# A nanobody against ribosomal protein bS20

The target is small ribosomal subunit protein bS20 from Planctomycetota.

Target sequence: MPNSNSATKRLRQNVTRRDRNRAVKSDLRTQLRKVHAAVAAGDVATAEAEFIVVAKKLDQAGSSKIMHRNTASRTKSRLQKAIKAVKQKAAQ

Starting nanobody, numbered sequentially along the chain: QVQLVESGGGLVQAGGSLRLSCAASGFTSSSYGMGWYRQAPGKEREFVAAIFISDGSTYYADSVKGRFTISRDNAKNTVYLQMNSLKPEDTAVYYCAVTELRGGSYVNLRLYWGQGTQVTVSS

In silico complex, binder last:
């Protein structure tokens, strides 16, 4: 009886963990799209505000190993560069 | 070659309305935004409003939210800025602008400008 109960519990825990990780990744994709759209629209203020939100989520995903920390860091750097580029070109 | 033609500027009393239009041609990318920036004398050019063409999402500077509305006509590749409840501080040259992202991400960004149209709001 311990074996069947333990195996069922482990399976249920694995499914719950996978569902949670999938939701985090889906939310990240949504937040990244918001920054992308704001940059493409030229709205620096919105892009900066959305970047603060997504940067926190990227740090959390890197810490929880849902995403490799190097991938999270590179993504933040690319977004920062894009926002800076819009800001600089709009000021000309 | 990218060309932007804007119109609709003029002189209006405070509380009045104007409608700006901008027709664009010469784009090869599908990842771009269209909208307006404005520049008052002695001030930096500032963002006003835009549409991201791919998904139709709209963006507004805080100073114009609730008063200005941006819209598009897909058939003519034209965007409109309806400016209501105009204030003297809205007085500026309004530039149509296109923000284009090349290469599928935000790495190669280009910004194109129209000639500008004067909007003057008298108190």
């Amino acid at each position: 009886m311990p074996n069947s109960n333990s195996a069922t519990k482990r399976l249920r825990q694995n499914v719950t963990r996978r569902d949670r990780n999938r939701a985090v990744k889906s939310d990240l994709r949504t937040q990244l799209r918001k920054v992308h759209a704001a940059v493409a629209a030229g709205d620096v203020a919105t892009a900066e505000a959305e970047f603060i939100v997504v940067a926190k989520k990227l740090d959390q995903a890197g810490s929880s190993k849902i995403m490799h920390r190097n991938t999270a860091s590179r993504t933040k750097s690319r977004l920062q560069k894009a926002i800076k580029a819009v800001k600089q070109k709009a000021a000309q | 070659q990218v060309q932007l033609v804007e119109s609709g500027g003029g002189l209006v009393q405070a509380g009045g309305s104007l409608r700006l239009s901008c027709a664009a041609s010469g784009f090869t990318s599908s990842s771009y935004g269209m909208g307006w920036y404005r520049q008052a004398p002695g001030k930096e050019r500032e963002f006003v409003a835009a549409i991201f063409i791919s998904d139709g999402s709209t963006y507004y500077a805080d100073s114009v939210k609730g008063r200005f509305t941006i819209s598009r006509d897909n058939a003519k590749n034209t965007v409109y800025l309806q400016m209501n409840s105009l204030k003297p501080e809205d007085t500026a040259v309004y530039y149509c602008a296109v923000t284009e992202l090349r290469g599928g991400s935000y790495v190669n960004l280009r910004l194109y400008w129209g000639q500008g149209t004067q909007v003057t709001v008298s108190s």

All structures and binding outcomes here are computed, not measured, and reflect how a structure prediction model rates each variant's interface.

## Ser57 and the CDR3 leucines

Problem: Is S57D predicted to be favourable or unfavourable for binding?

Solution: Strongly unfavourable. Ser57 in the binder's CDR2 only grazes target Ala37, and the aspartate variant cannot be placed reliably. A charge may be costly beside that nonpolar residue, though so light a contact explains little. The starting design remains the current lead until a trial improves on it.

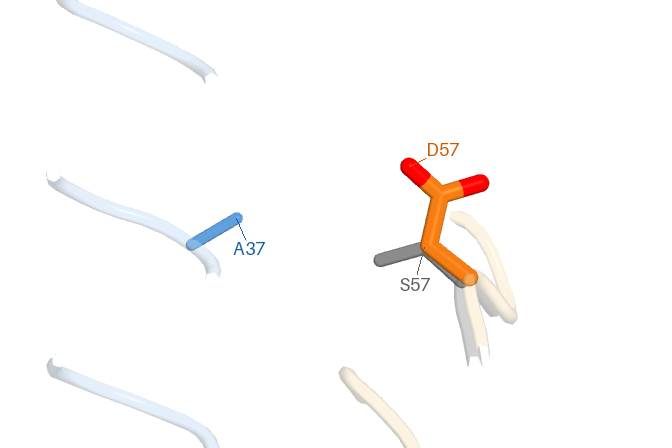
S57D overlaid on the earlier pose, with the old side chain gray, the new one orange and target Ala37 blue. Only one of the repeated predictions is pictured each time, with dashes for its possible hydrogen bonds; some don't hold up in repeat predictions, and the text doesn't count them.

Problem: Up, down or flat: where does L111V send predicted binding?

Solution: Down. Leu111 in CDR3 rests against target Lys89 and Ala90. The variant has no dependable pose, but the shorter valine plausibly reaches them less well.

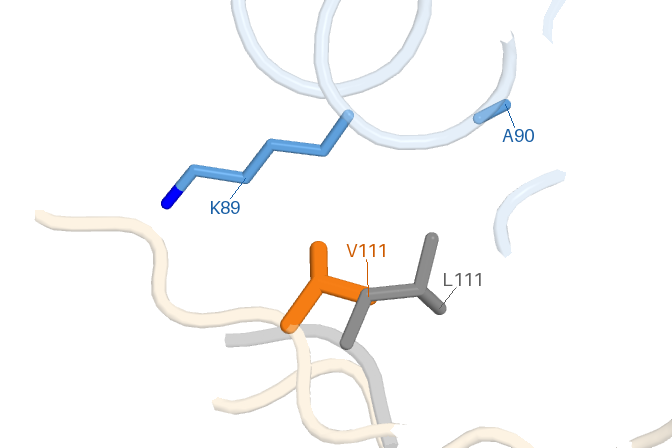
L111V beside target Lys89 and Ala90.

Problem: What does L109D do to modelled affinity?

Solution: Lowers it sharply. Leu109 in CDR3 lies against target Val86 and Lys89, and with aspartate the placement becomes uncertain. Any attraction to the lysine apparently fails to repay the loss of hydrophobic contact.

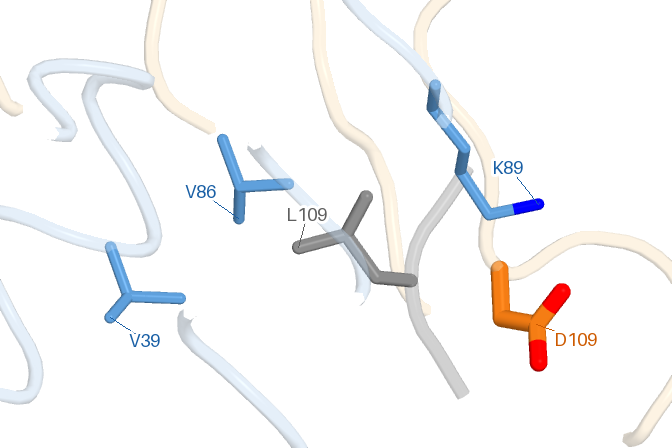
L109D overlaid on the earlier pose, near target Val39, Val86 and Lys89.

Problem: For predicted binding, is L101K an upgrade or a downgrade?

Solution: A large downgrade. Leu101 in CDR3 covers target Ala40, while the variant finds no convincing fit. An alanine methyl group probably offers nothing to offset the cost of partly burying lysine's charge.

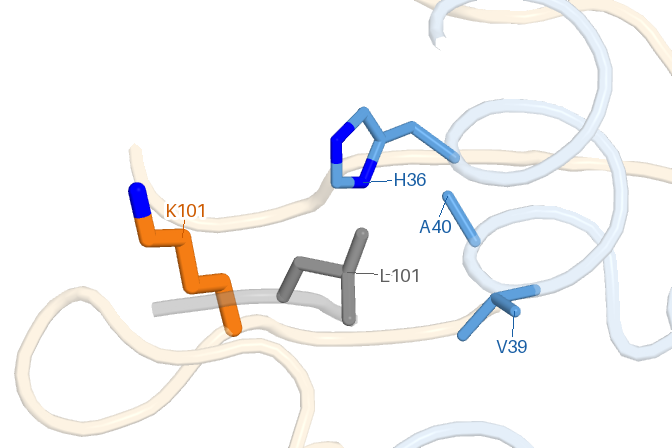
L101K near target His36, Val39 and Ala40.

Problem: How does L109F alter modelled recognition of the target?

Solution: Recognition worsens, though less than with aspartate. No trustworthy pose shows what replaces leucine's contacts with target Val86 and Lys89. Phenylalanine stays hydrophobic, so shape may matter here too.

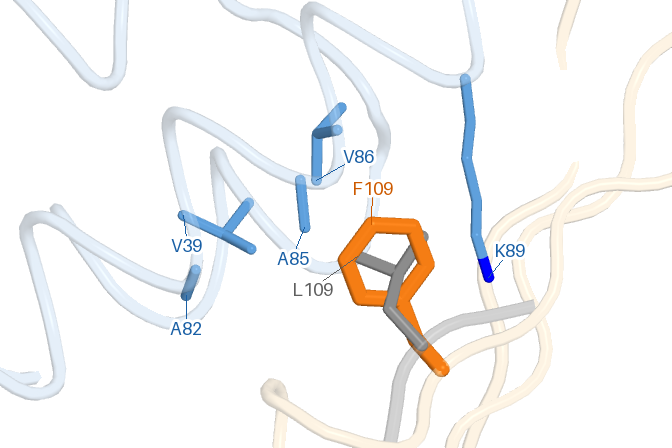
L109F near target Val39, Ala85, Val86 and Lys89.

## Gly33, Tyr59 and the end of CDR3

Problem: Is G33M/Y59I/S105L expected to be favourable or unfavourable for binding?

Solution: Very unfavourable. In the current lead, Gly33 in CDR1 shares a backbone-to-backbone hydrogen bond with target Ala40, and Tyr59 in CDR2 spreads across target Ala37, Ala38, Ala41, Asp43 and Thr46. Ser105 in CDR3 makes no lasting contact. Crowding at 33 or loss of the broad ring could be responsible, but the variant's placement is uncertain and no change is isolated.

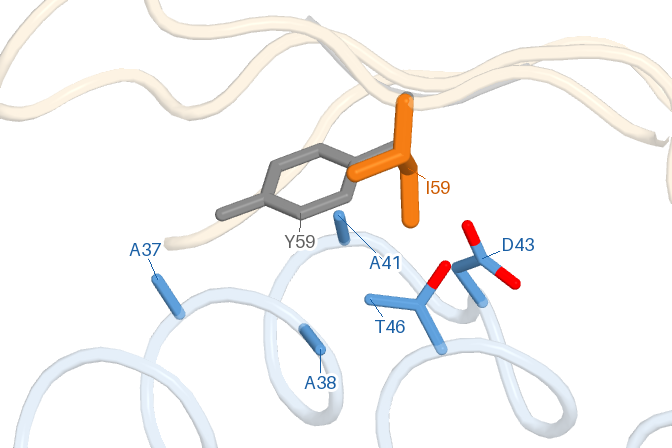
Y59I overlaid on the earlier pose, with target Ala37, Ala38, Ala41, Asp43 and Thr46.

Problem: Does computed binding go up, go down or stay flat with L111G?

Solution: Far down. Glycine removes the side chain that meets target Lys89 and Ala90, and no clear pose emerges. Together with the milder loss for valine, this suggests that the position needs nonpolar reach.

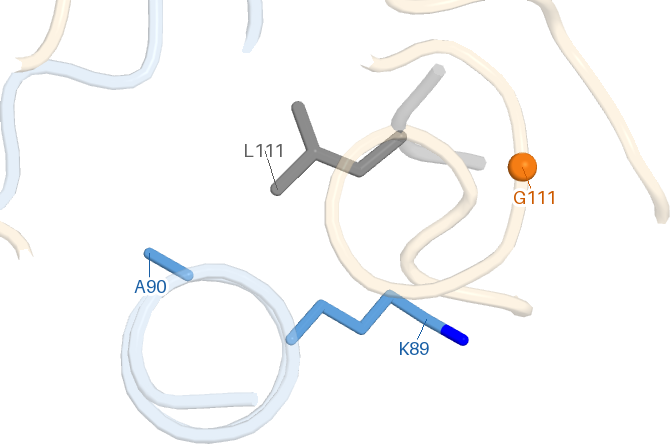
L111G overlaid on the earlier pose, beside target Lys89 and Ala90.

Problem: What does G33E do to predicted affinity?

Solution: Lowers it greatly. Binder Gly33 comes close enough to bond with the backbone of target Ala40, probably leaving little room for a long, charged side chain. The variant gives no reliable structure to confirm this.

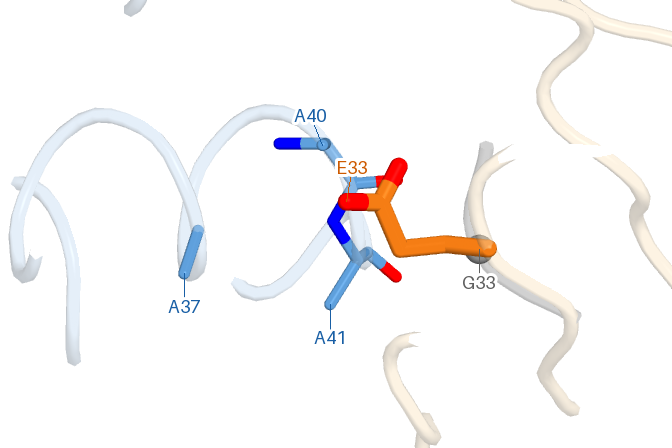
G33E overlaid on the earlier pose, near target Ala37, Ala40 and Ala41.

## The helix end at target Ala40 and Ala41

Problem: Is F52I/T99N/R102P an upgrade or a downgrade for modelled binding?

Solution: An upgrade, and it becomes the current lead. In CDR3, Thr99 simply leans on target Ala40, whereas Asn99 hydrogen-bonds to the backbone of Ala40 and Ala41. These residues end a helix, where free carbonyls should welcome an amide donor. In CDR2, Ile52 meets target Ala41 where Phe52 covered Ala37 and Ala40. Neither arginine nor proline at binder position 102 makes steady contact.

Elsewhere, binder Tyr32 gains target Ala40, and Tyr106 gains Val39 and Ala40. The binder loses Gly33's hydrogen bond, Tyr59's contact with target Thr46 and Leu101's with Ala40. This trial cannot credit any single change.

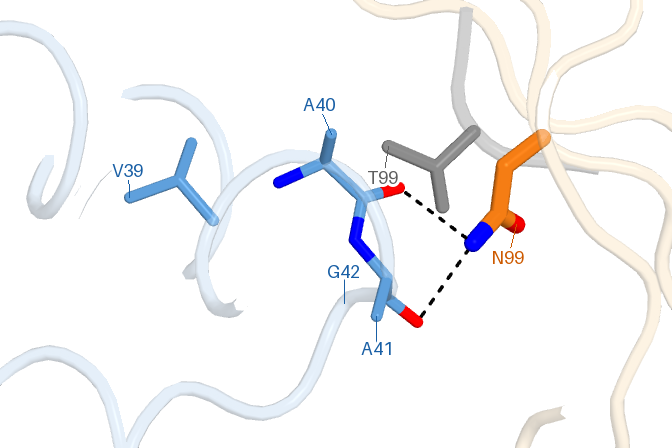
T99N beside target Val39, Ala40, Ala41 and Gly42.

Problem: How does Y32F/N99G/L109F alter predicted recognition?

Solution: It worsens greatly. The binder gives up the hydroxyl of Tyr32 beside target Ala40 and the hydrogen-bonding amide of Asn99. It also replaces Leu109, which now touches target Ala40 and Val86 and bonds through its backbone to Lys89. Losing the amide is a plausible cause, but L109F has already hurt alone, and there is no secure pose to inspect.

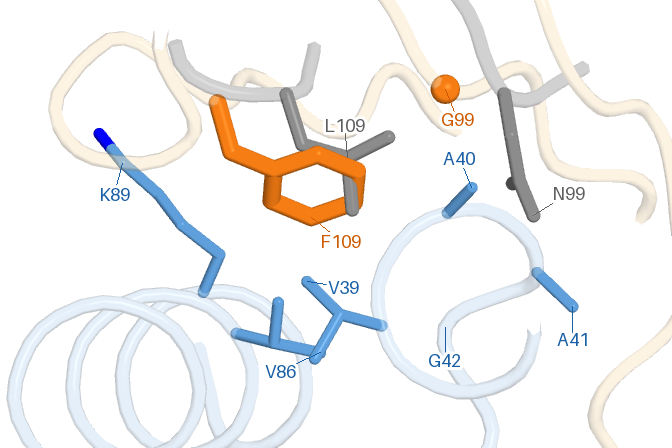
L109F and N99G with target Ala40, Ala41, Val86 and Lys89.

Problem: Is N99R favourable or unfavourable for computed binding?

Solution: Unfavourable. Arg99 keeps the hydrogen bonds to the backbone of target Ala40 and Ala41 and also presses against both, while binder Tyr106 loses contact with Ala40. The larger donor may unsettle its neighbours, and Asn99 stays.

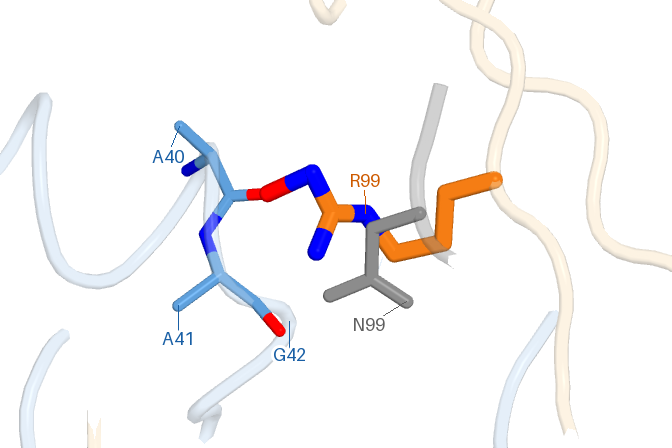
N99R beside target Ala40, Ala41 and Gly42.

## The surrounding CDR positions

Problem: Up, down or flat: how does Y59F affect predicted binding?

Solution: About flat. Either ring at binder position 59 covers target Ala37, Ala38, Ala41 and Asp43, suggesting that the hydroxyl adds little in this design. The current lead keeps tyrosine.

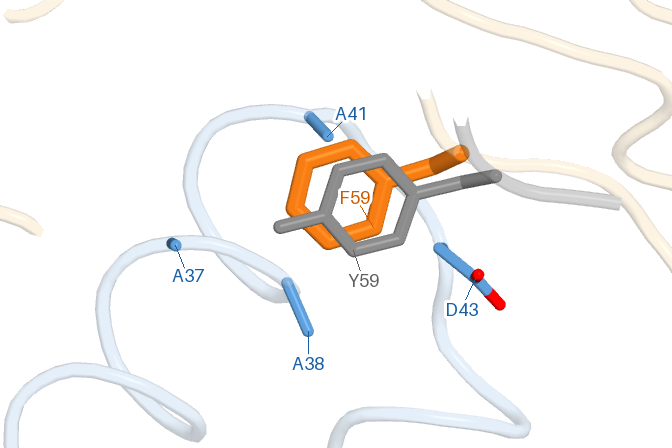
Y59F against target Ala37, Ala38, Ala41 and Asp43.

Problem: What does V107I do to expected affinity?

Solution: Leaves it essentially unchanged. Val107 in CDR3 sits on target Ala82, whereas isoleucine just brushes Lys81, Ala85 and Lys89. Binder Leu101 regains target Ala40. These small shifts may cancel, and the change is not kept.

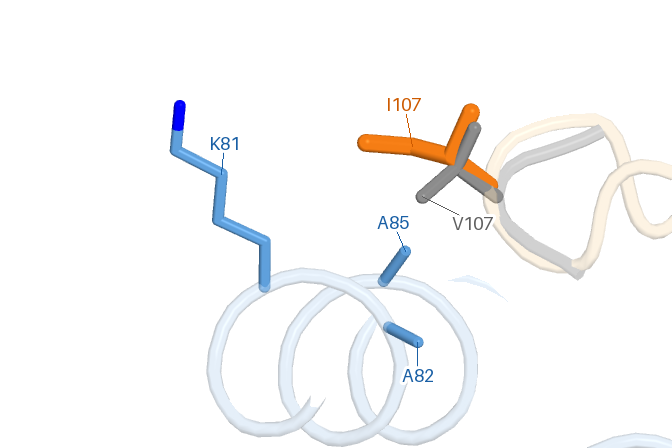
V107I near target Lys81, Ala82 and Ala85.

Problem: For computed binding, is G33A an upgrade or a downgrade?

Solution: An upgrade, carried into the current lead. Binder Gly33 by now has no persistent contact, and alanine lightly touches target Ala40 and Ala41. That hardly explains the gain, but a methyl group might fill a small gap or steady CDR1 where glutamate seems too large and polar.

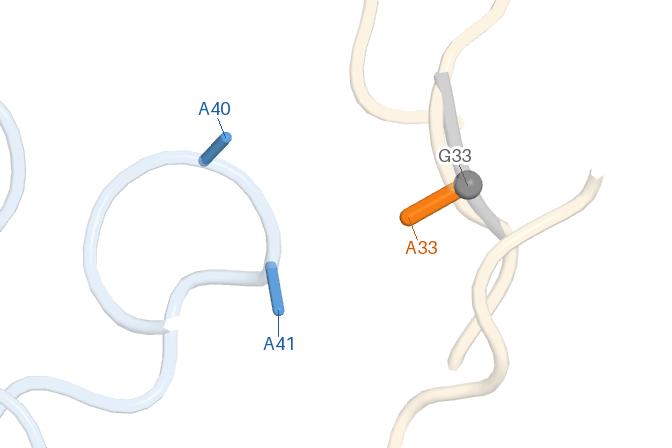
G33A beside target Ala40 and Ala41.

## Binder positions 99 and 52

Problem: How does N99E alter modelled recognition?

Solution: Recognition worsens severely. Binder Asn99 bonds to the backbone of target Ala40 and Ala41, while the variant settles into no clear arrangement. Charged glutamate cannot donate hydrogen bonds and probably repels the carbonyls at the helix end.

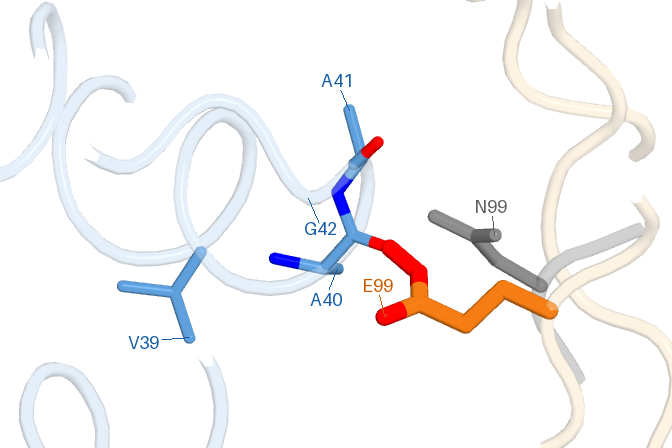
N99E near target Val39, Ala40, Ala41 and Gly42.

Problem: Is N99V predicted to be favourable or unfavourable?

Solution: Strongly unfavourable. Valine's side chain cannot replace the bonds to target Ala40 and Ala41, and the pose is again uncertain. Since valine is uncharged and compact, the missing donor looks like the common cause, consistent with arginine's milder loss.

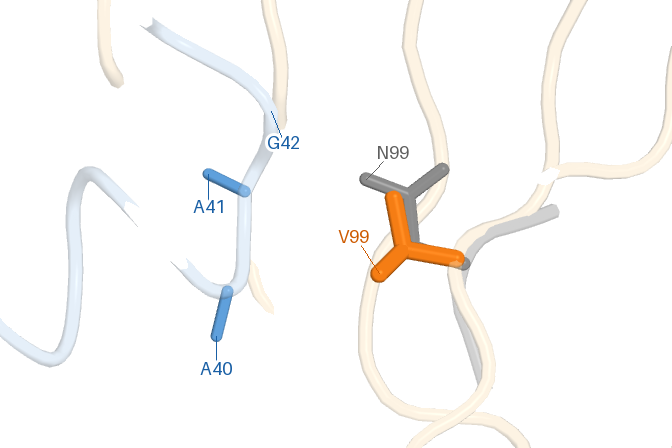
N99V near target Ala40, Ala41 and Gly42.

Problem: With I52P/Y106F/L109F, is modelled binding up, down or flat?

Solution: Down. Binder Pro52 retains only a trace of isoleucine's contact with target Ala41. Phe106 keeps target His36 and Val39 but trades Ala40 for Ala82. Phe109 lies along target Ala85, Val86 and Lys89, without leucine's backbone hydrogen bond to Lys89. Target Ala40 also gains binder Leu101 and loses Tyr32. The changes cannot be separated, and none is kept.

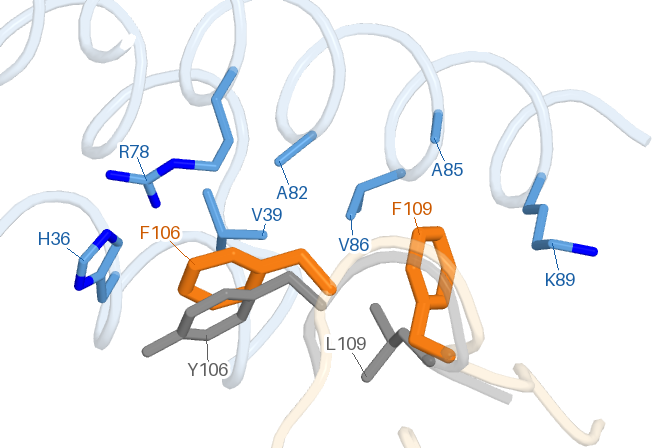
Y106F and L109F with target His36, Val39, Ala82, Ala85, Val86 and Lys89.

Problem: What does I52F do to predicted affinity?

Solution: Raises it, and the change is kept. The restored ring covers target Ala40 as well as Ala41, perhaps suiting this alanine surface better than branched isoleucine. Binder Tyr32 gains a hydrogen bond to the backbone of target Ala40, Tyr59 gains one to Asp43, and Phe47 reaches Ala41. Binder Asn99 loses its bond to target Ala41, and Tyr106 leaves target His36. The earlier triple change therefore probably gains despite F52I, although Ala33 is absent there.

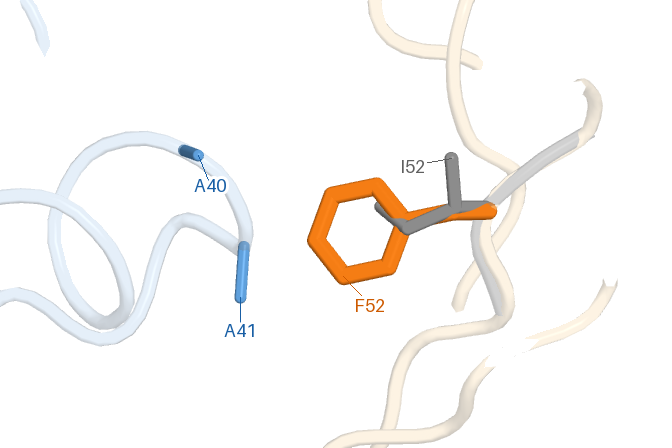
I52F beside target Ala40 and Ala41, with the old binder overlaid on the new pose.

## The whole interface

The best design carries G33A/T99N/R102P. It is predicted to bind far better than the start, with moderate confidence in its modelled interface.

Final sequence: QVQLVESGGGLVQAGGSLRLSCAASGFTSSSYAMGWYRQAPGKEREFVAAIFISDGSTYYADSVKGRFTISRDNAKNTVYLQMNSLKPEDTAVYYCAVNELPGGSYVNLRLYWGQGTQVTVSS

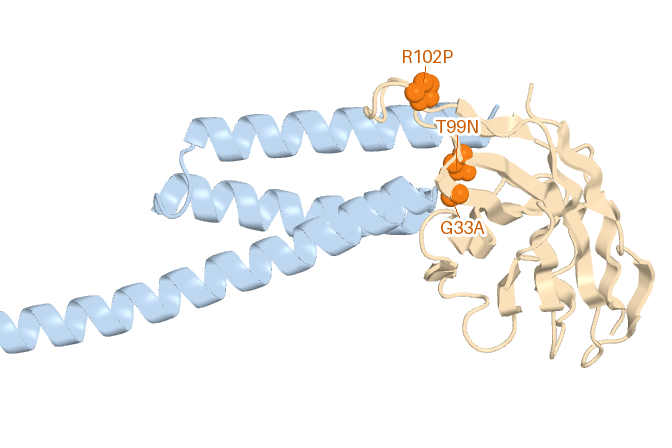
The final complex, with the target pale blue, the binder pale orange and the side chains of G33A/T99N/R102P as orange spheres.

The predictions favour a binder that hydrogen-bonds to the target's backbone around the helix end, with Asn99 and Tyr32 reaching target Ala40 and framework Tyr37 reaching Gly42. Position 99 does best with a compact donor, and position 33 with a small alanine. Pro102 is never tested alone.

Around those bonds, the favoured binder lays aromatic rings, Phe47, Phe52, Tyr59 and Tyr106, over an alanine-rich surface. Its Leu109, Leu111 and Trp113 cover the patch formed by target Val86, Lys89 and Ala90. The predictions argue against the charged replacements tried at binder positions 33, 57, 99, 101 and 109, against removing the donor at 99, and against shortening Leu111 or enlarging Leu109 to phenylalanine.